Side-chain swaps in a nanobody against MJ1213

The target is the uncharacterized protein MJ1213 from Methanocaldococcus jannaschii: MKDRKILNEILSNTINELNLNDKKANIKIKIKPLKRKIASISLTNKTIYINKNILPYLSDEEIRFILAHELLHLKYGKYHINEFEEELLFLFPNKEAILINLINKLHQKK

The starting binder is a nanobody: EVQLVESGGGVVQPGGSLRLSCAASGFTLSNYYTYWYRQAAGIERELIASISPGGSTAYVDSVKGRFTISRDNSENTMYLQMNSLRAEDTGLYYCARPRGPSGGLLSLDPYWGQGTLVTVSS

Co-folded model of the target and the binder:
Amino acid sequence: MKDRKILNEILSNTINELNLNDKKANIKIKIKPLKRKIASISLTNKTIYINKNILPYLSDEEIRFILAHELLHLKYGKYHINEFEEELLFLFPNKEAILINLINKLHQKK
Amino acid sequence: EVQLVESGGGVVQPGGSLRLSCAASGFTLSNYYTYWYRQAAGIERELIASISPGGSTAYVDSVKGRFTISRDNSENTMYLQMNSLRAEDTGLYYCARPRGPSGGLLSLDPYWGQGTLVTVSS
Repeated sequence: MKDRKILNEILSNTINELNLNDKKANIKIKIKPLKRKIASISLTNKTIYINKNILPYLSDEEIRFILAHELLHLKYGKYHINEFEEELLFLFPNKEAILINLINKLHQKK
Repeated sequence: EVQLVESGGGVVQPGGSLRLSCAASGFTLSNYYTYWYRQAAGIERELIASISPGGSTAYVDSVKGRFTISRDNSENTMYLQMNSLRAEDTGLYYCARPRGPSGGLLSLDPYWGQGTLVTVSS
């Protein structure tokens, strides 16, 4: 199981990479079971929720990708737009491979 | 309201080709990540190809180089060109769209079509 300290470090680094320190402070991570999602973000609670049942199977790069994806909703809202995708590709030149591997991990680890 | 209708399945010999279509209604296809899944008998559905809103594509290794996902925005239709088909490609093929406006990129329970059957046999 991933150390909470490592998760918070990845979160902090990702906030910096996305230039979000000025807009949103105090985003925190909670680990809990989720029915239909790998992760989600609540702007009301200022919290990213990570699926407890999936977290042990994720690499640090996959965690970084998941956190970046959730945090980009702060910049661009609920919809995936070209700027959202461009920023995600800049941070993750291999994002499509990461996405495919994540989804199939979920199908295989169940 | 959201509907996905697959077509183009059939019986083909090994080495043959098929082109699958996914007609979408109730949403604009190019605003979402969209996927092709397949399901062989006795196996869970597996994601095999994806196309992003911007047109970026990804494939699992077992189909890379043989299958091509594409989209015609004017027809609101997604395609899967399947070449060099093998017996192991036999199964039901589904197109899928994530639930919700943006959360579906990492969604576990997408909207599905009814599936179209591909049978590869000699």

Residues are numbered sequentially along each chain, not by an antibody scheme. The structures and binding effects described here, however plausible, are computed predictions and have not been measured.

The site is largely helical. It offers hydrophobic side chains such as I66, I81, L99 and I100, along with H69 and the acidic E85 and E96, while target loops contribute R36 to I38 and K78 to H80. The starting nanobody reaches these loops with CDR3, the acidic pair with CDR2, and the helix around target I100 with CDR1 and framework residues. Each mutant is built on the best design so far, called the baseline, and compared with it.

In our computational screen, S107T is predicted to leave binding about unchanged. This CDR3 serine only grazes target R36, whereas threonine hydrogen bonds to its backbone. Binder G103 also gains a backbone hydrogen bond to target H80, but binder Y33 loses its packing on target L99. New hydrogen bonds need not bring a net gain, and the swap is set aside.

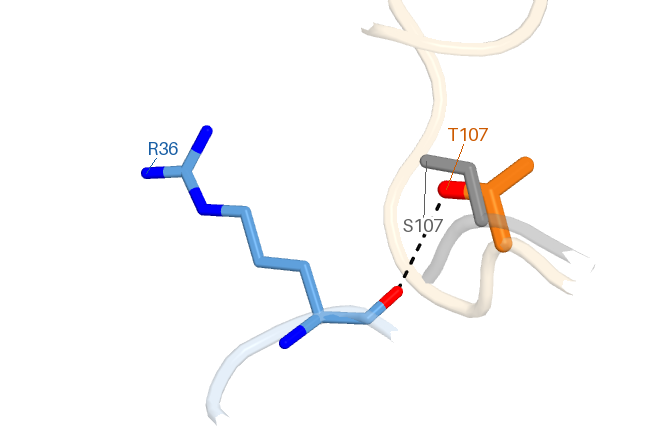
S107T beside target R36, with the old side chain in gray, the new one in orange and the target's residues in blue. Only one of the repeated predictions is pictured each time, with dashes for its possible hydrogen bonds; a bond that most other predictions lack is treated as absent in the text.

S107T/L108I likely leaves complex formation unaffected. Here the threonine makes only glancing contacts. Next to it in CDR3, isoleucine keeps leucine's main-chain hydrogen bond with target R36 and trades packing on target L106 for I38 and I54. One hydrophobic contact seems to stand in for another, and the starting design remains the baseline.

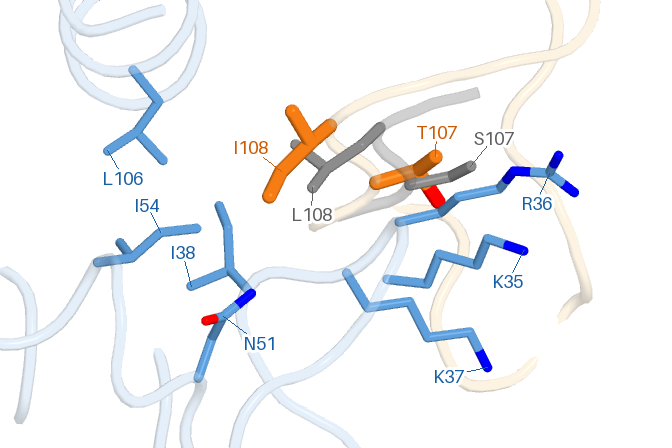
S107T/L108I among target residues including R36, K37, I38, I54 and L106.

With G103P/L105I installed, the nanobody is expected to be a superior binder. In CDR3, G103 has no consistent partner, but proline rests against target F84. I105 retains the contact with target H69 while giving up L99, and binder N31 picks up target I81. Proline may help by stiffening the loop and covering an aromatic side chain, though neither swap is tested alone. Both are carried forward.

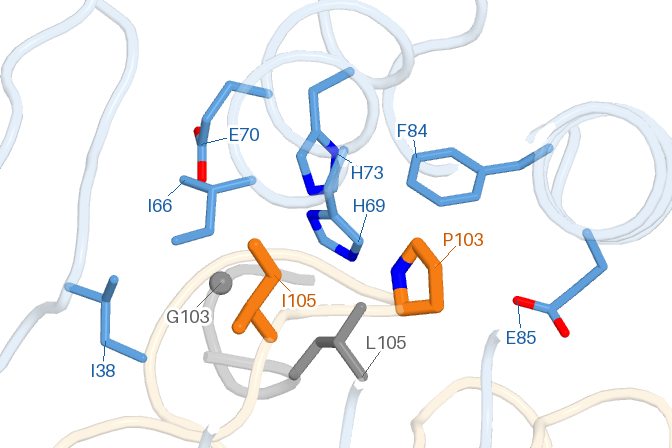
G103P/L105I with target residues including I66, H69, H73 and F84.

In the G104E mutant, modelled binding is weaker than in the baseline. The CDR3 glycine brushes target H69, while glutamate lies against target L99 and I103. Some contacts form elsewhere, but binder N31 and P53 both let go of target I81, and binder Y35 leaves target L99. Placing a charge against hydrophobic side chains may be costly in this pose. The swap is dropped.

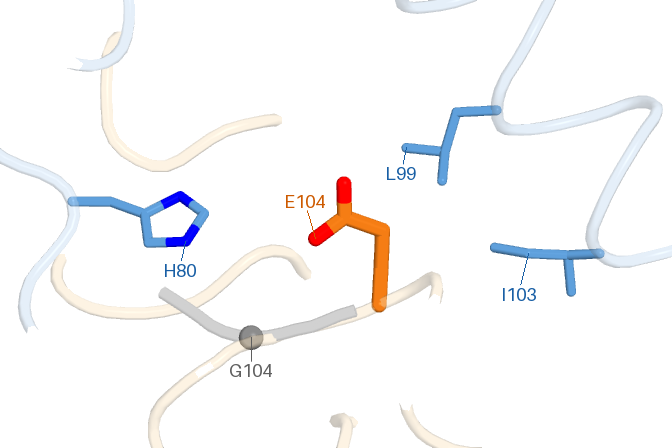
G104E near target H80, L99 and I103, with the old binder laid onto the new pose.

Following D109Y, predicted binding to the target is sharply reduced. The CDR3 aspartate lies against target R36 and forms a salt bridge with it. The tyrosine mutant cannot be placed reliably, so its contacts are unknown, but losing the charge pair is a reasonable explanation. D109 stays.

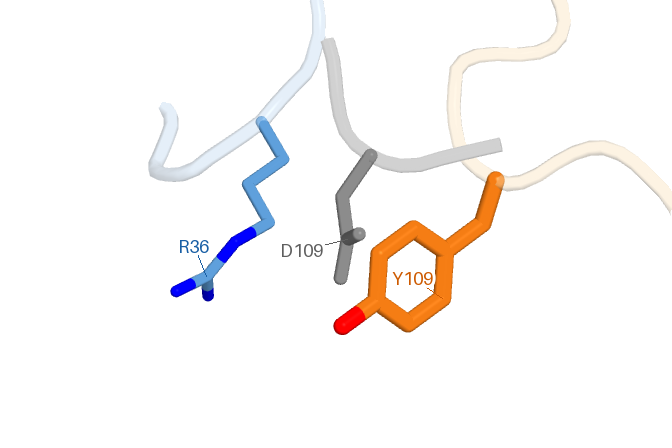
D109Y and target R36.

On this prediction, S56G would make binding stronger. The CDR2 serine hydrogen bonds to target E96, which glycine hardly reaches. However, binder S52 now bonds to E96, and binder V60 meets target I100. Removing a side chain may let its neighbours settle more favorably, and G56 joins the baseline.

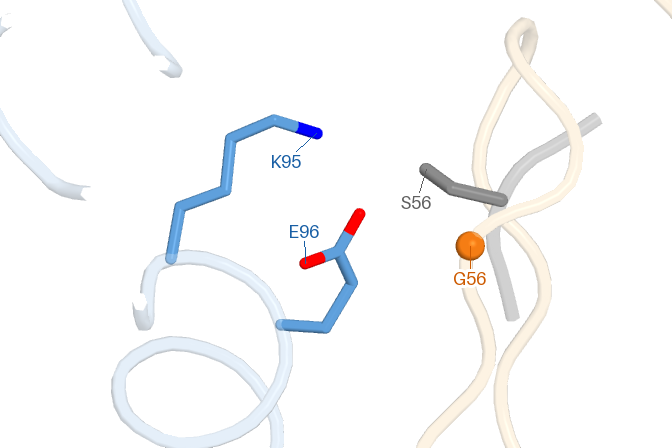
S56G beside target K95 and E96.

In our screen, G104E/L108I/P110L is predicted to strengthen binding greatly. All three swaps lie in CDR3. Position 104, previously without a steady partner, now skims target H69, H73 and K78, a more polar setting than glutamate found before. I108 keeps the main-chain bond to target R36 and shifts from target K37, I38 and I54 toward H107 and K110. Binder position 110 makes no lasting contact as either proline or leucine.

Elsewhere, binder P103 gains a backbone hydrogen bond to target H69, and binder L106 pairs its backbone with target I38, while a few CDR1 and framework contacts are lost. The loop may be better seated as a whole, but no single swap can take the credit. All three are kept, including one that is unfavorable alone on an earlier baseline.

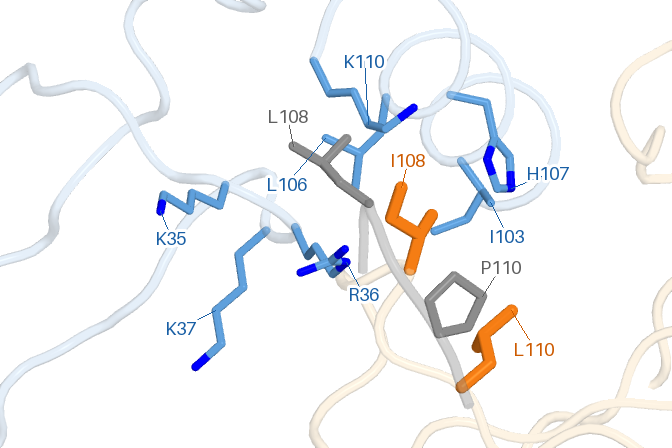
L108I and P110L with target residues including R36, L106, H107 and K110.

N31S/S102P likely has no real effect on complex formation. Position 31 in CDR1 grazes target I81 with either side chain, and position 102 in CDR3 sits against I81 as either serine or proline. The similar contacts fit the similar result, and neither swap is kept.

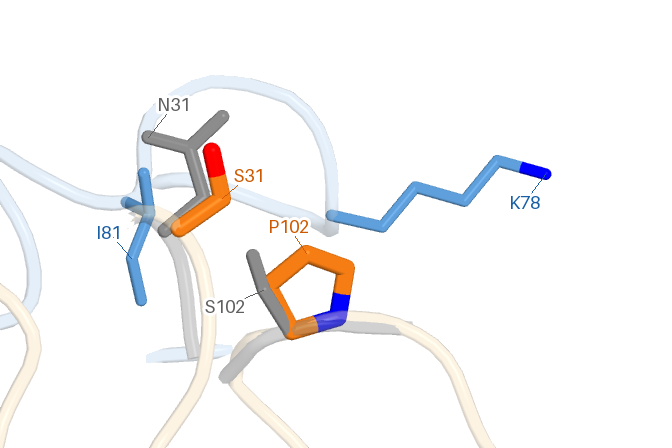
N31S/S102P near target K78 and I81.

With P53Y/I108W installed, the nanobody is expected to be a far inferior binder. In CDR2, tyrosine touches target I81 and E85 just as proline does. In CDR3, tryptophan keeps the main-chain bond to target R36 and adds target K37, I38 and I54 while losing K110. Meanwhile, binder Y33 exchanges its hydrogen bond to target E85 for one to E96, and binder A58 leaves target I100. The added bulk may disturb the wider fit, although the blame cannot be divided between the swaps. Both are discarded.

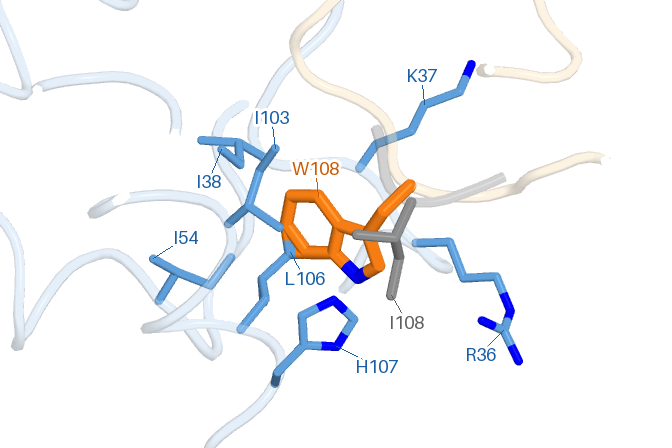
I108W among target residues including R36, I38, I54, L106 and H107.

In the S107T mutant of the current baseline, computed binding is slightly stronger. Serine and threonine both hydrogen bond to the backbone of target R36 here, and the only new contact is between framework L47 and target N104. The local contacts do not explain the small gain. T107 is carried forward, a reminder that a swap can fare differently once its surroundings change.

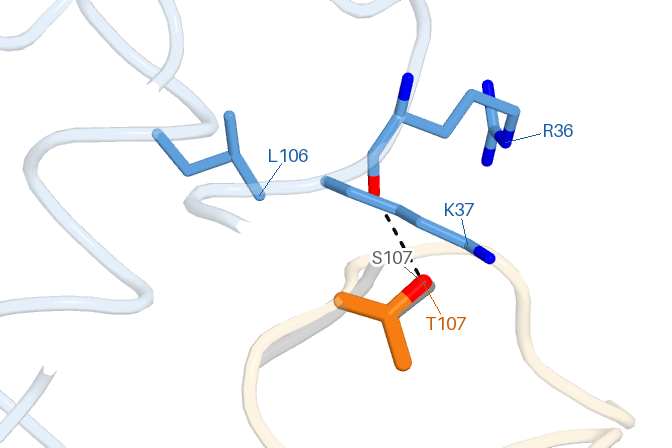
S107T with target R36, K37 and L106.

Following G56D, predicted binding is reduced. Where the CDR2 glycine leaves room, aspartate presses a negative charge against target E96. Binder S52 loses its hydrogen bond and packing with E96, although binder Y33 gains both. Repulsion probably contributes, and since serine also trails glycine, crowding may matter too. G56 stays.

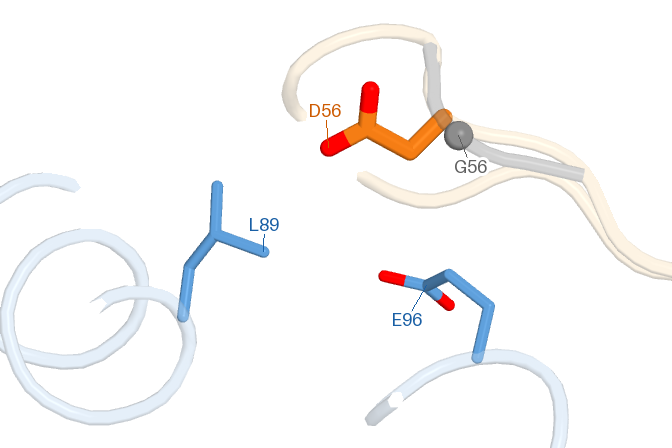
G56D with target L89 and E96.

On this prediction, S50M/P103Q would make binding little different. In CDR2, methionine lies against target E96, L99 and I100, a surface that serine scarcely reaches. In CDR3, glutamine keeps proline's backbone bond to target H69 and adds hydrogen bonds to the backbone of target G77 and K78. Binder E104 also forms a salt bridge with target K37, but binder P53, P101 and D109 each lose a packing contact. Gains and losses may cancel, and the baseline stands.

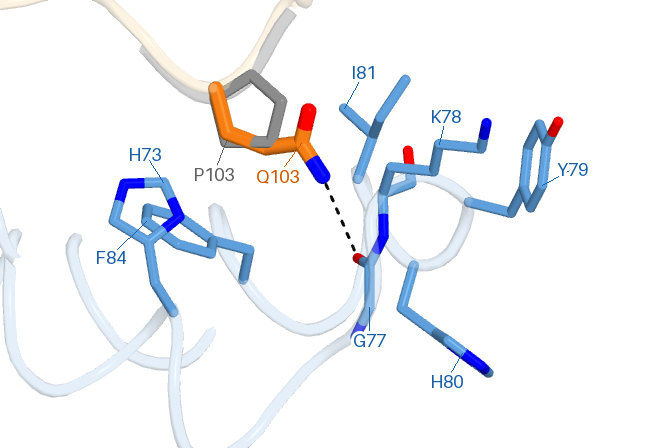
P103Q among target residues including G77, K78, I81 and F84.

In our screen, L106S is predicted to weaken binding severely. This CDR3 leucine nestles against target I38, I66 and H69. Serine preserves the backbone pairing and contact with I38, but leaves I66 and H69 for target L102 and I103. Because the backbone bond survives, the likely cause is a small polar side chain failing to fill a largely hydrophobic spot. The leucine is retained.

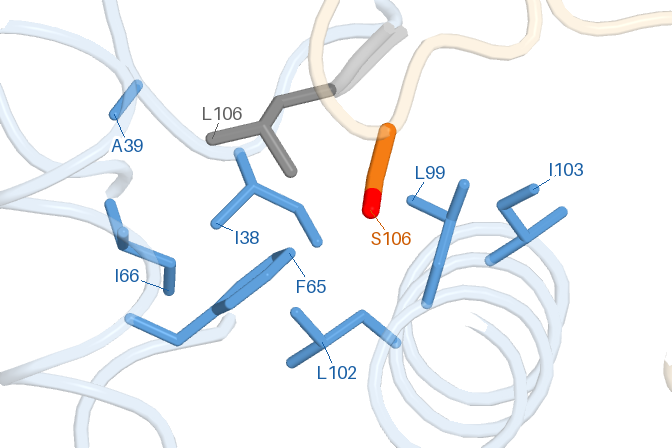
Binder L106S with target residues including I38, I66, L102 and I103.

P101Y likely leaves complex formation much as it is. The CDR3 proline rests on target K78 and Y79, while tyrosine keeps K78 and exchanges Y79 for packing and a hydrogen bond with target H73. Among other shifts, binder P53 loses target I81 and E85, which may offset that bond. The swap is not adopted.

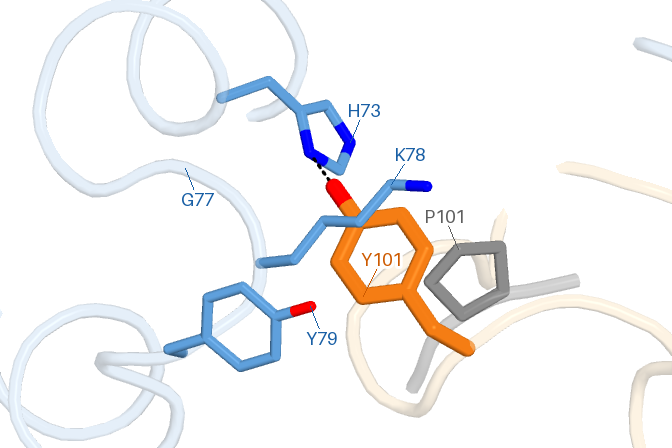
P101Y beside target H73, G77, K78 and Y79.

With Y33V installed, the nanobody is expected to be a roughly equivalent binder. The CDR1 tyrosine hydrogen bonds to target E85 and K95 and leans on L99, whereas valine merely brushes L99. A new backbone hydrogen bond from binder G54 to target E85 may compensate, or the tyrosine's bonds may be worth less than they appear. The baseline keeps Y33.

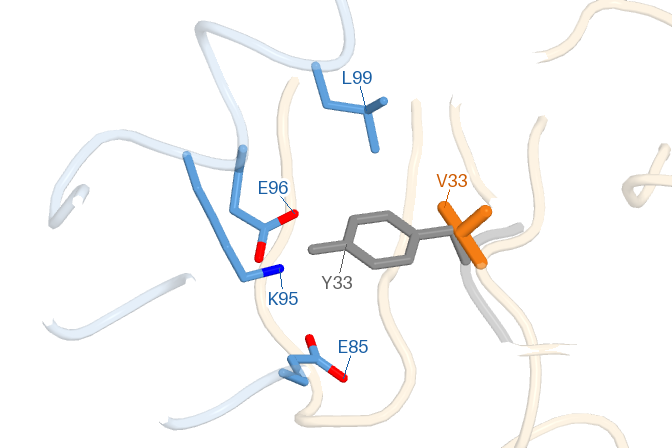
Y33V with target E85, K95, E96 and L99.

The best design overall carries S56G/G103P/G104E/L105I/S107T/L108I/P110L. It is predicted to bind far better than the starting nanobody, and its interface is modelled with confidence.

Its sequence is: EVQLVESGGGVVQPGGSLRLSCAASGFTLSNYYTYWYRQAAGIERELIASISPGGGTAYVDSVKGRFTISRDNSENTMYLQMNSLRAEDTGLYYCARPRGPSPEILTIDLYWGQGTLVTVSS

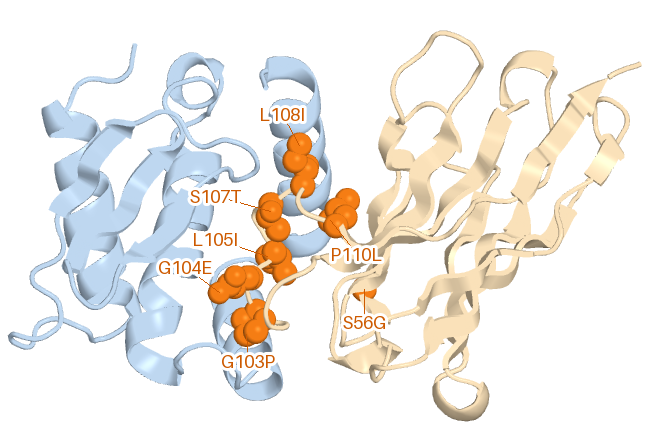
The whole final complex, with the target in pale blue, the binder in pale orange and the side chains that differ from the start as orange spheres.

Against this target, the predictions favor a CDR3 whose backbone pairs with target R36 and I38 through binder positions 108 and 106. The side chains with the clearest support are a hydrophobic leucine at binder 106, facing target I38, I66 and H69, and an aspartate at 109, facing target R36. Threonine has a slight edge at 107 in the remodelled loop. Binder P103 with I105, and E104 with I108 and L110, are favored as groups and are best carried over together. In CDR2, glycine is preferred at 56, with S52 bonding to target E96. Framework Y37 and L47 cover the target helix from I100 to H107, though no swap tests them.

The predictions tolerate the alternatives tried at binder positions 31, 33, 50, 101 and 102, as well as glutamine at 103 alongside M50, without rewarding them. They disfavor an acid at 56, a small polar residue at 106, tyrosine in place of the charge at 109, large aromatics at 53 and 108 together, and glutamate at 104 introduced on its own.